Target, a NERD domain-containing protein from Vibrio (possibly a single domain of it): MESVLKRSNKCFSDTSDFIETHEDSKRTRVMAMDDVNNIIRQKLFNHRLAILSGFWLPLHTLSHKLETIRDTQDPNIPALIPLGLKERGHFRTCDHIVLGIIQNGHMYVLDSKLNPLHNFDYSAKIKALSTGFQDISDRTNCGRYAVNTAIQLGQALDHNPNSDLNQLVETMQRPNLMKIQREYAKYMW

Starting design, a 63-residue minibinder: MRWYRFDVTDEERFRRIVELAVRLRERYDDDDDPKIKIYYLGGRYQLDVLVTEADAARLARLA

Structure prediction before any mutation:
């Protein structure tokens, strides 16, 4: 994705000649983690949750980091945390944003694509969930889907902190992508 | 740097302390772990943030 030209995998050699206004690009460009964090904080203000700042981490450290985060949280308060996944050593650039959820002392990772991370441990430590809202060919909107699902889950968990996450994900309303692109652009820098 | 906890009961004051915490954290350029944790506890608000003692003092003035 040329929109990520400033990343370590360096697509910067591709110079674009097209003209794009800063405001128009906010709807379609890759969303920064700071934007994801900011929108979630504003939209879930005063919802009875823990909201943790999202961050980027390599896939090989994922389970250990998530266990540490889970173990430091009060199990009586559902928690939401955006997770930036970095994959290196492959033929493709794979910066991807998913949603971490902590409920009743259990850690879940919700991916908007149907292909959850293969190295997730399905034991009592981490459970993988998937909506399938994001098309496999969509390389730019993972942050928007992470925000949208955080808001939908945050609202449900505020209403009932013991809601069954599998059922919530199975019945979650698919967002209109163009609508959330327009809405979230209002909060982006 | 240490983790500091700010307990607030006024909604507008909490909005301001969170806003400052976010701006302060942007200067630290460390992204290995969550550095800001916000808890809404039914009529009271809690912010946990990893900052310097000096920045914690700035946040405390808004509490």
């Amino acid at each position: 994705m040329e929109s990520v030209l400033k990343r370590s995998n360096k697509c910067f050699s591709d110079t674009s000649d097209f003209i794009e206004t800063h405001e128009d690009s906010k709807r379609t460009r890759v969303m920064a983690m700071d934007d994801v964090n900011n929108i979630i904080r504003q939209k879930l203000f005063n919802h009875r949750l823990a909201i943790l700042s999202g961050f980027w981490l390599p896939l090989h450290t994922l389970s250990h980091k998530l266990e540490t985060i889970r173990d430091t949280q009060d199990p009586n308060i559902p928690a939401l945390i955006p997770l930036g996944l970095k994959e290196r050593g492959h033929f493709r650039t794979c910066d991807h944003i998913v949603l971490g959820i902590i409920q009743n002392g259990h850690m879940y990772v919700l991916d908007s694509k149907l292909n959850p991370l293969h190295n997730f441990d399905y034991s009592a430590k981490i459970k993988a969930l998937s909506t399938g809202f994001q098309d496999i060919s969509d390389r730019t909107n993972c942050g928007r889907y992470a925000v949208n699902t955080a808001i939908q889950l945050g609202q449900a968990l505020d209403h009932n902190p013991n809601s069954d996450l599998n059922q919530l994900v199975e019945t979650m309303q698919r967002p209109n992508l163009m609508k959330i692109q327009r809405e979230y652009a209002k909060y982006m820098w | 740097m240490r983790w500091y906890r700010f307990d607030v009961t006024d909604e507008e004051r909490f909005r301001r302390i969170v806003e400052l915490a976010v701006r302060l954290r942007e200067r630290y350029d460390d992204d290995d772990d969550p550095k800001i944790k916000i808890y809404y506890l039914g009529g009271r608000y809690q912010l946990d943030v990893l900052v310097t003692e000096a920045d914690a003092a700035r946040l405390a003035r808004l509490a």

The site centres on a target strand running from Leu49 to Leu52, flanked by Phe45 and Arg41, with a hydrophobic patch formed by Leu52, Phe55, Ile69 and Ile81. The binder's second strand pairs with the target strand, its first helix rests on Phe45 and Arg41, and its Pro34 sits in the patch. All structures and binding effects described here are computed rather than measured. The starting design is the first reference, and each trial is built on and compared with the reference of the moment.

## Trial 1

With phenylalanine in place of Ile36 and serine in place of Gly42, predicted affinity is much lower. The binder's Phe36, in the pairing strand, keeps the backbone hydrogen bonds to target Ser53 and adds packing against it. Binder Ser42 loses glycine's faint contact with target Arg48, and binder Tyr45 leaves target Asn46. Serine may distort a turn suited to glycine, but neither substitution is tested alone.

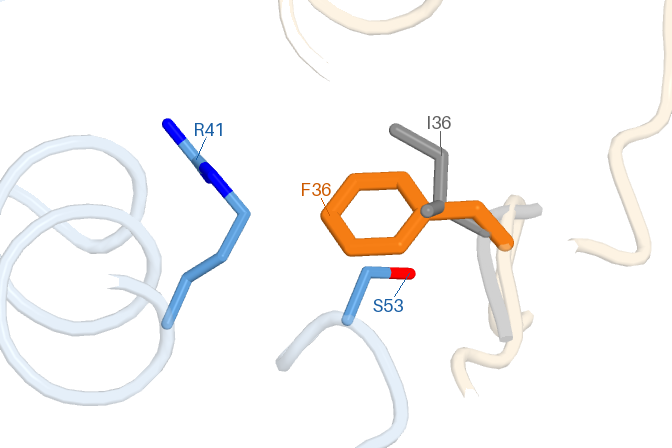
Phenylalanine in place of binder Ile36, with the old side chain gray, the new one orange, and target Arg41 and Ser53 blue. Here and below, any dashes link polar atoms that lie close in one sampled model; the text counts only contacts that most of the models share.

## Trial 2

Phenylalanine in place of Lys37, histidine in place of Tyr40 and isoleucine in place of Leu41 are predicted to weaken binding greatly. The variant has no reliable docked position, so new contacts cannot be read. The original residues touched target Leu52, the Phe45 loop and Ile77, respectively, so much of the interface is altered at once.

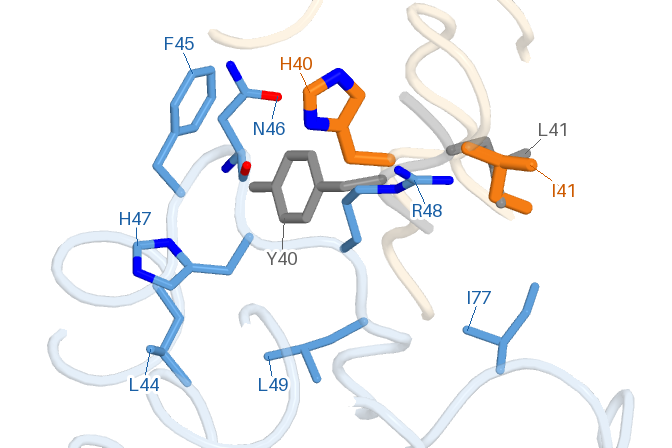
Histidine in place of binder Tyr40 and isoleucine in place of Leu41, overlaid on the earlier pose near target Phe45 to Leu49 and Ile77.

## Trial 3

A variant with serine in place of Asp31, methionine in place of Ile36 and aspartate in place of Lys37 underperforms badly in silico. Its placement on the target is uncertain. Binder Asp31 only grazed target Phe55 and Trp56, while Ile36 bonded to target Ser53. A short, charged aspartate may replace poorly the lysine stem that lay on target Leu52, though the cause is unresolved.

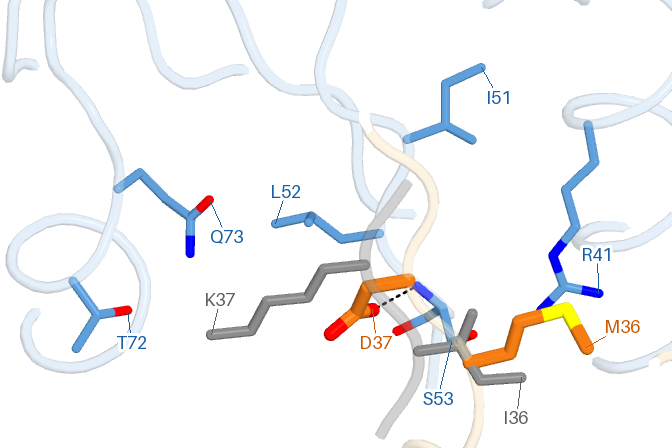
Methionine in place of binder Ile36 and aspartate in place of Lys37, near target Ile51, Leu52 and Ser53.

## Trial 4

Isoleucine in place of Lys37 and threonine in place of Ile38 give higher predicted affinity. Binder Ile37 still packs against target Leu52, and Thr38 keeps the backbone pairing with target Ile51 while giving up contact with target Arg41.

The binder shifts. Its Tyr40 gains target Arg48 but loses Phe45 and the backbone bond to Leu49, its Tyr45 reaches target Phe45, and its Val22 draws away from target Arg41. Both new residues favor strand conformations, which may help, but this mixed exchange does not clearly explain the gain. The variant becomes the reference.

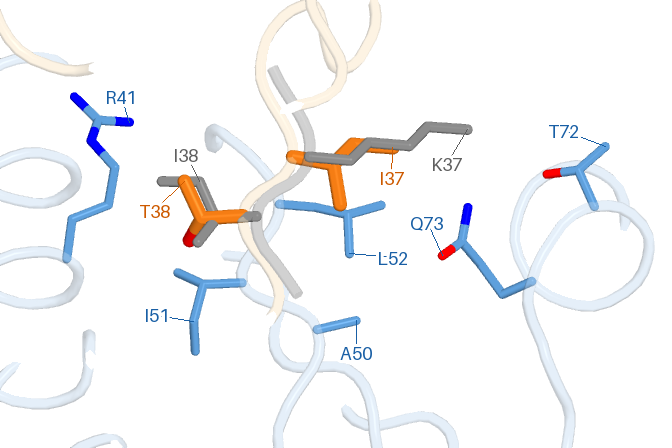
Isoleucine in place of binder Lys37 and threonine in place of Ile38, near target Arg41, Ile51 and Leu52.

## Trial 5

Aspartate in place of Lys35, together with leucine in place of Tyr45, is predicted to weaken binding sharply. Binder Asp35 adds a hydrogen bond to target Ser53, and Leu41 settles onto target Ile77. However, binder Leu45 loses the tyrosine's packing on target Phe45 and Asn46, and binder Tyr40 leaves target Arg48. The loss of aromatic cover on this loop may outweigh the gains.

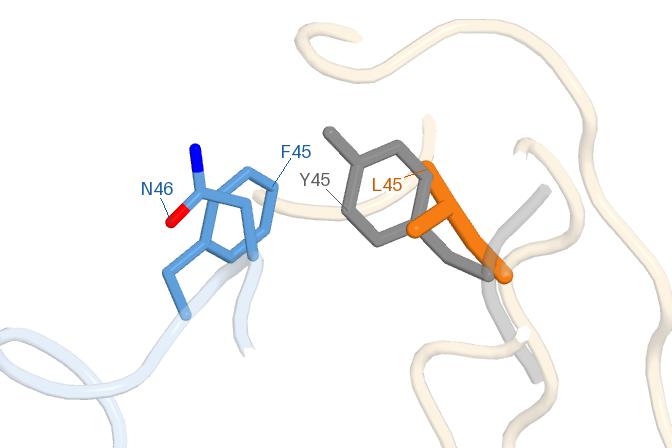
Leucine in place of binder Tyr45, beside target Phe45 and Asn46.

## Trial 6

Predicted affinity is far lower with valine in place of Asp33, threonine in place of Ile37 and methionine in place of Leu41. Binder Val33 cannot keep the salt bridge to target Lys65, and Met41 loses a light touch on target Ile77. Binder Thr37 contacts target Ala50 as well as Leu52, but its hydroxyl may suit these nonpolar neighbors poorly. The effects cannot be separated.

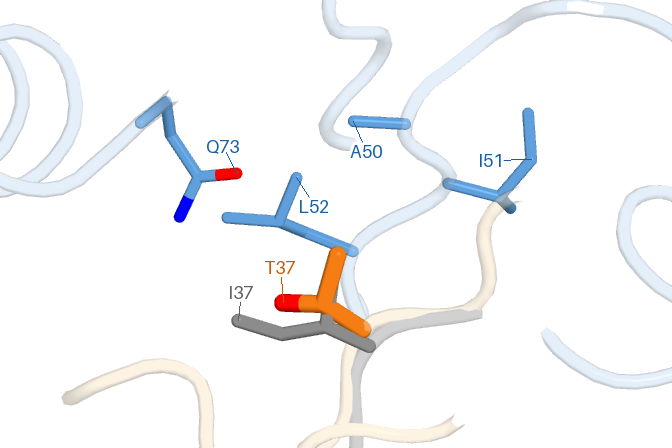
Threonine in place of binder Ile37, beside target Ala50 and Leu52.

## Trial 7

With glutamate in place of Asp33 and asparagine in place of Tyr40, the design outperforms the reference in silico. Binder Asn40 gives up packing on target Asn46 but stays against His47 and Arg48, hydrogen-bonds to the Phe45 backbone and restores pairing with Leu49. A small amide plausibly suits the loop's exposed backbone.

Binder Glu33 only brushes target Phe55, so the Lys65 salt bridge is evidently dispensable here. Elsewhere, binder Phe14 gains target Phe45, Pro34 gains target Ile81, and Glu26 no longer lies close to the like-charged target Asp34, although binder Tyr45 loses target Asn46. Both substitutions pass into the new reference.

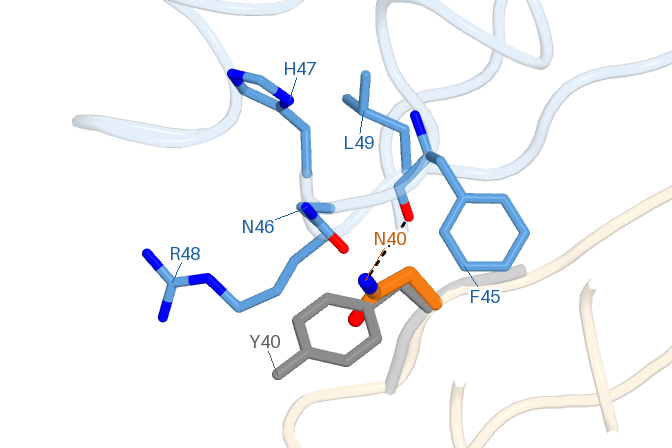
Asparagine in place of binder Tyr40, along target Phe45 to Leu49.

## Trial 8

Tyrosine in place of Phe14 and phenylalanine in place of Arg15, both in the first helix, lower the predicted affinity. Binder Phe15 packs against target Phe45 as arginine did, but Tyr14 no longer holds that contact. The added hydroxyl may fit poorly there.

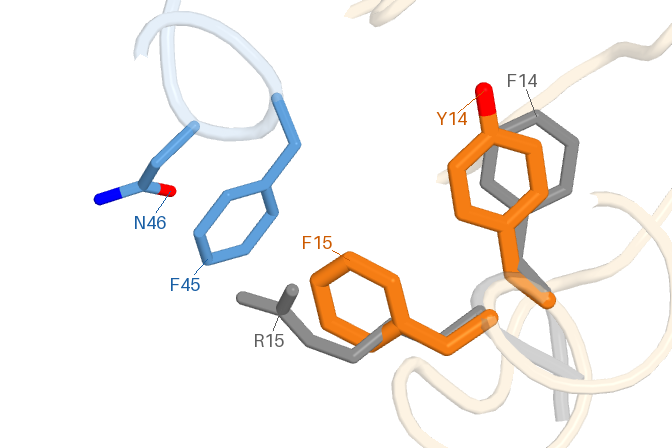
Tyrosine in place of binder Phe14 and phenylalanine in place of Arg15, near target Phe45 and Asn46.

## Trial 9

The design with tryptophan in place of Arg15 and glutamine in place of Val22 underperforms by a wide margin in silico. Binder Trp15 covers target Gln42 as well as Phe45. Binder Gln22 hydrogen-bonds to target Arg41, which valine only grazed, and Thr38 also engages that arginine. These added contacts do not explain the decline.

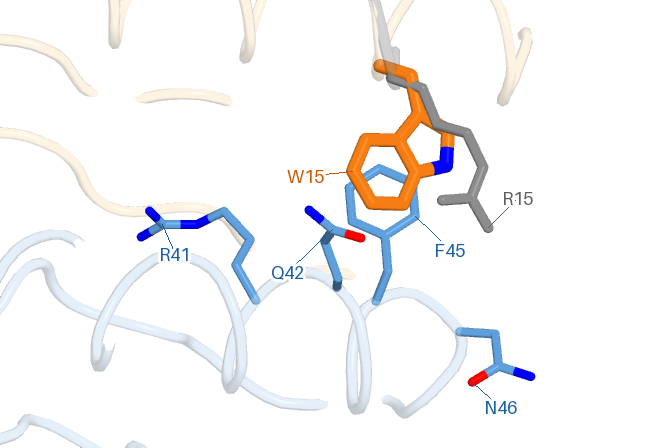
Tryptophan in place of binder Arg15, beside target Gln42 and Phe45.

## Trial 10

Glutamate in place of Arg15 and threonine in place of Ile36 are predicted to weaken binding. Binder Thr36 preserves the backbone bonds to target Ser53, whereas Glu15 hardly reaches target Phe45. Arginine's long stem and positive charge may suit that ring better than a carboxylate does.

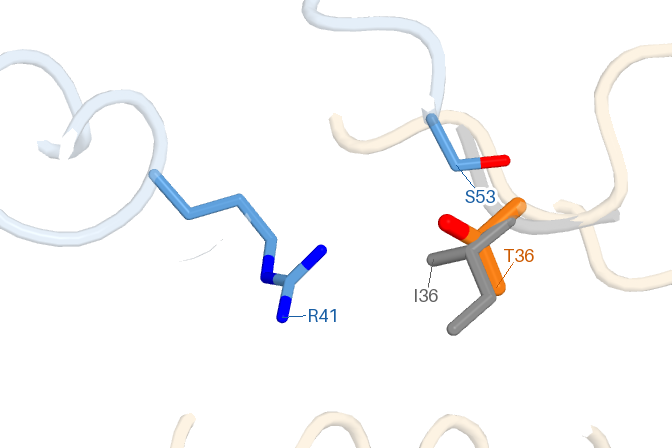
Threonine in place of binder Ile36, near target Arg41 and Ser53.

## Trial 11

Histidine in place of Lys35, tyrosine in place of Ile36 and valine in place of Asn40 leave predicted affinity much lower. Binder His35 and Tyr36 keep the backbone bonds to target Ser53. Tyr36 also packs against Ser53 and hydrogen-bonds to target Arg41, which binder Val22 now contacts.

Binder Val40 retains the strand pairing and lies against target Asn46 to Arg48, but cannot make asparagine's bond to the Phe45 backbone. That loss, and binder Pro34's withdrawal from target Ile81, may account for the decline.

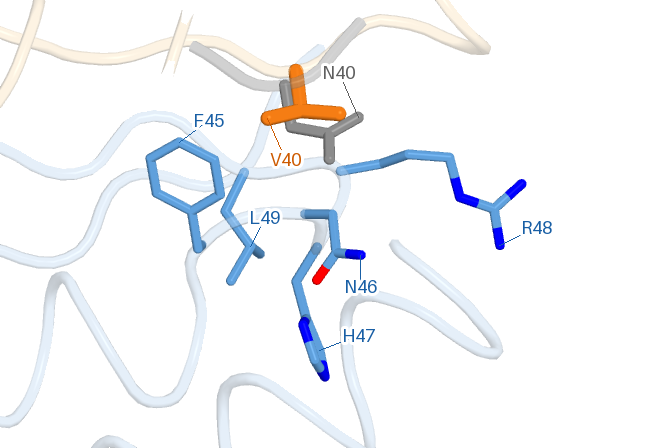
Valine in place of binder Asn40, along target Phe45 to Leu49.

## Trial 12

Leucine in place of Phe14, tyrosine in place of Val22 and phenylalanine in place of Ile36 are predicted to weaken binding substantially. Binder Leu14 keeps little contact with target Phe45. Tyr22 packs against target Asp34 and bonds to its backbone, while Phe36 adds packing on target Ser53. The binder moves and its Pro34 loses target Ile81, suggesting that the added rings displace it.

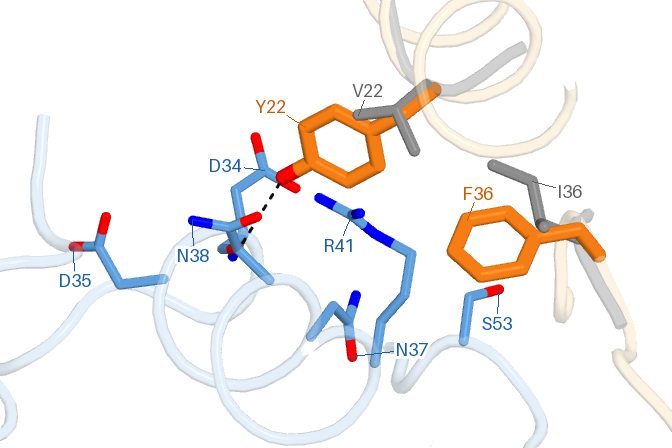
Tyrosine in place of binder Val22 and phenylalanine in place of Ile36, near target Asp34, Arg41 and Ser53.

## Trial 13

With valine in place of Pro34 and asparagine in place of Tyr39, the variant falls far short of the reference in silico. No dependable binding arrangement emerges. Binder Pro34 filled the target's hydrophobic patch, and Tyr39 lay on target Ala50 while bonding to Gln73. Losing either proline's rigidity or tyrosine's reach could be responsible.

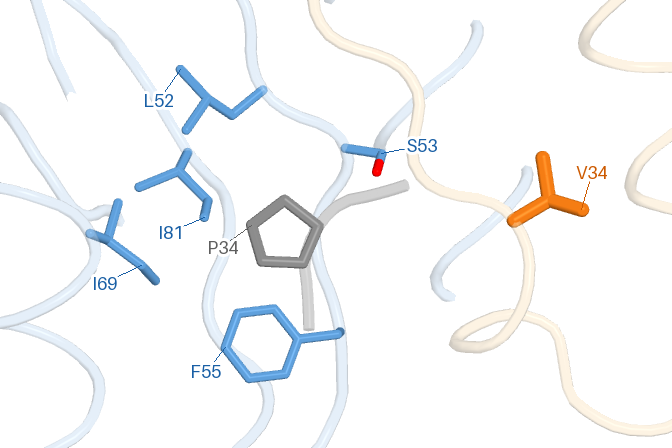
Valine in place of binder Pro34, overlaid on the earlier pose among target Leu52, Phe55, Ile69 and Ile81.

## Trial 14

Methionine in place of Phe14 and tyrosine in place of Asn40 bring a steep fall in predicted affinity. The model cannot place this binder with confidence. Both replaced residues engaged target Phe45, through its ring and backbone respectively. Earlier references docked with Tyr40, so tyrosine alone is not an obvious explanation.

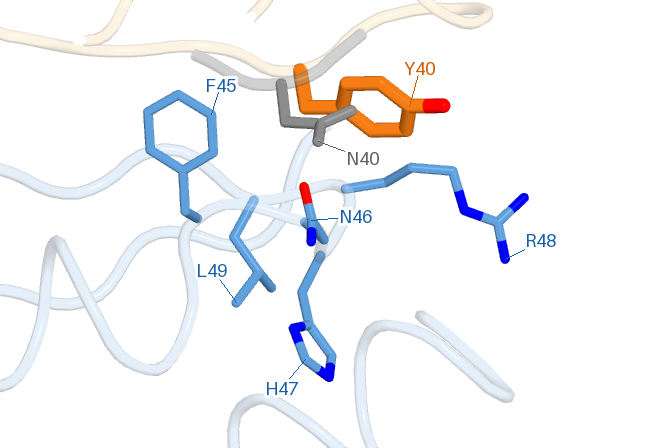
Tyrosine in place of binder Asn40, overlaid on the earlier pose along target Phe45 to Leu49.

## Trial 15

Alanine in place of Lys35, lysine in place of Ile37 and tyrosine in place of Leu41 are predicted to strengthen binding. Binder Ala35 keeps the backbone bond to target Ser53, and the restored Lys37 packs against target Leu52. Binder Tyr41 rests on target Ile77 and hydrogen-bonds to Asp74, plausibly suiting a spot that offers both nonpolar surface and a carboxylate.

Binder Thr38 and Asn40 gain bonds to the backbones of target Ile51 and His47, respectively, and Val22 packs against target Arg41. No substitution earns sole credit, and all three are carried forward.

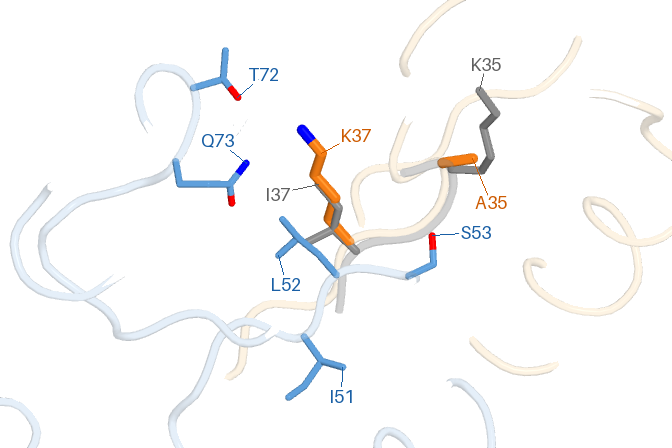
Lysine in place of binder Ile37 and alanine in place of Lys35, near target Leu52 and Ser53.

## The final design

The trial 15 variant is the best overall, with a confidently modelled interface and much higher predicted affinity than the start. It differs from the start at Glu33, Ala35, Thr38, Asn40 and Tyr41.

Final sequence: MRWYRFDVTDEERFRRIVELAVRLRERYDDDDEPAIKTYNYGGRYQLDVLVTEADAARLARLA

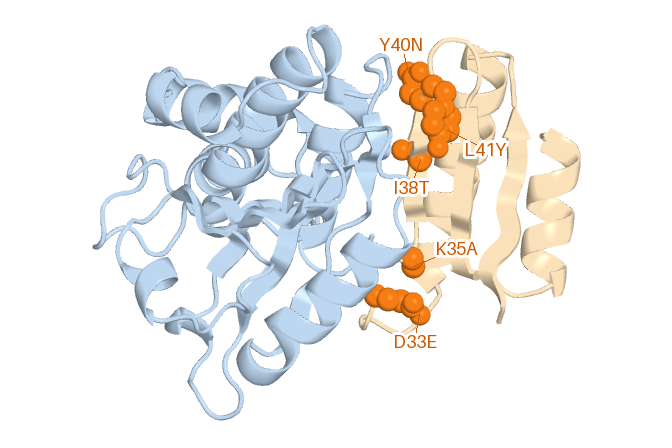
The final complex, with the target pale blue, the binder pale orange and side chains that differ from the start as orange spheres.

## What this target wants

The predictions favor a binder strand paired with the backbone of target Leu49, Ile51 and Ser53. Along it, they favor isoleucine at 36, an aliphatic stretch at 37 (lysine or isoleucine) over target Leu52, and small polar residues at 38 and 40 that bond to the target backbone. Binder tyrosines at 39 and 41 combine packing with hydrogen bonds to target Gln73 and Asp74. On either side, binder Pro34 fills the hydrophobic patch, while Phe14 and Arg15 cover target Phe45.

The predictions disfavor bulky rings at binder positions 15, 22 and 36, replacing Phe14 or Tyr45, and adding contacts at the expense of those anchors. Since every trial combines substitutions, each single-position preference remains an inference.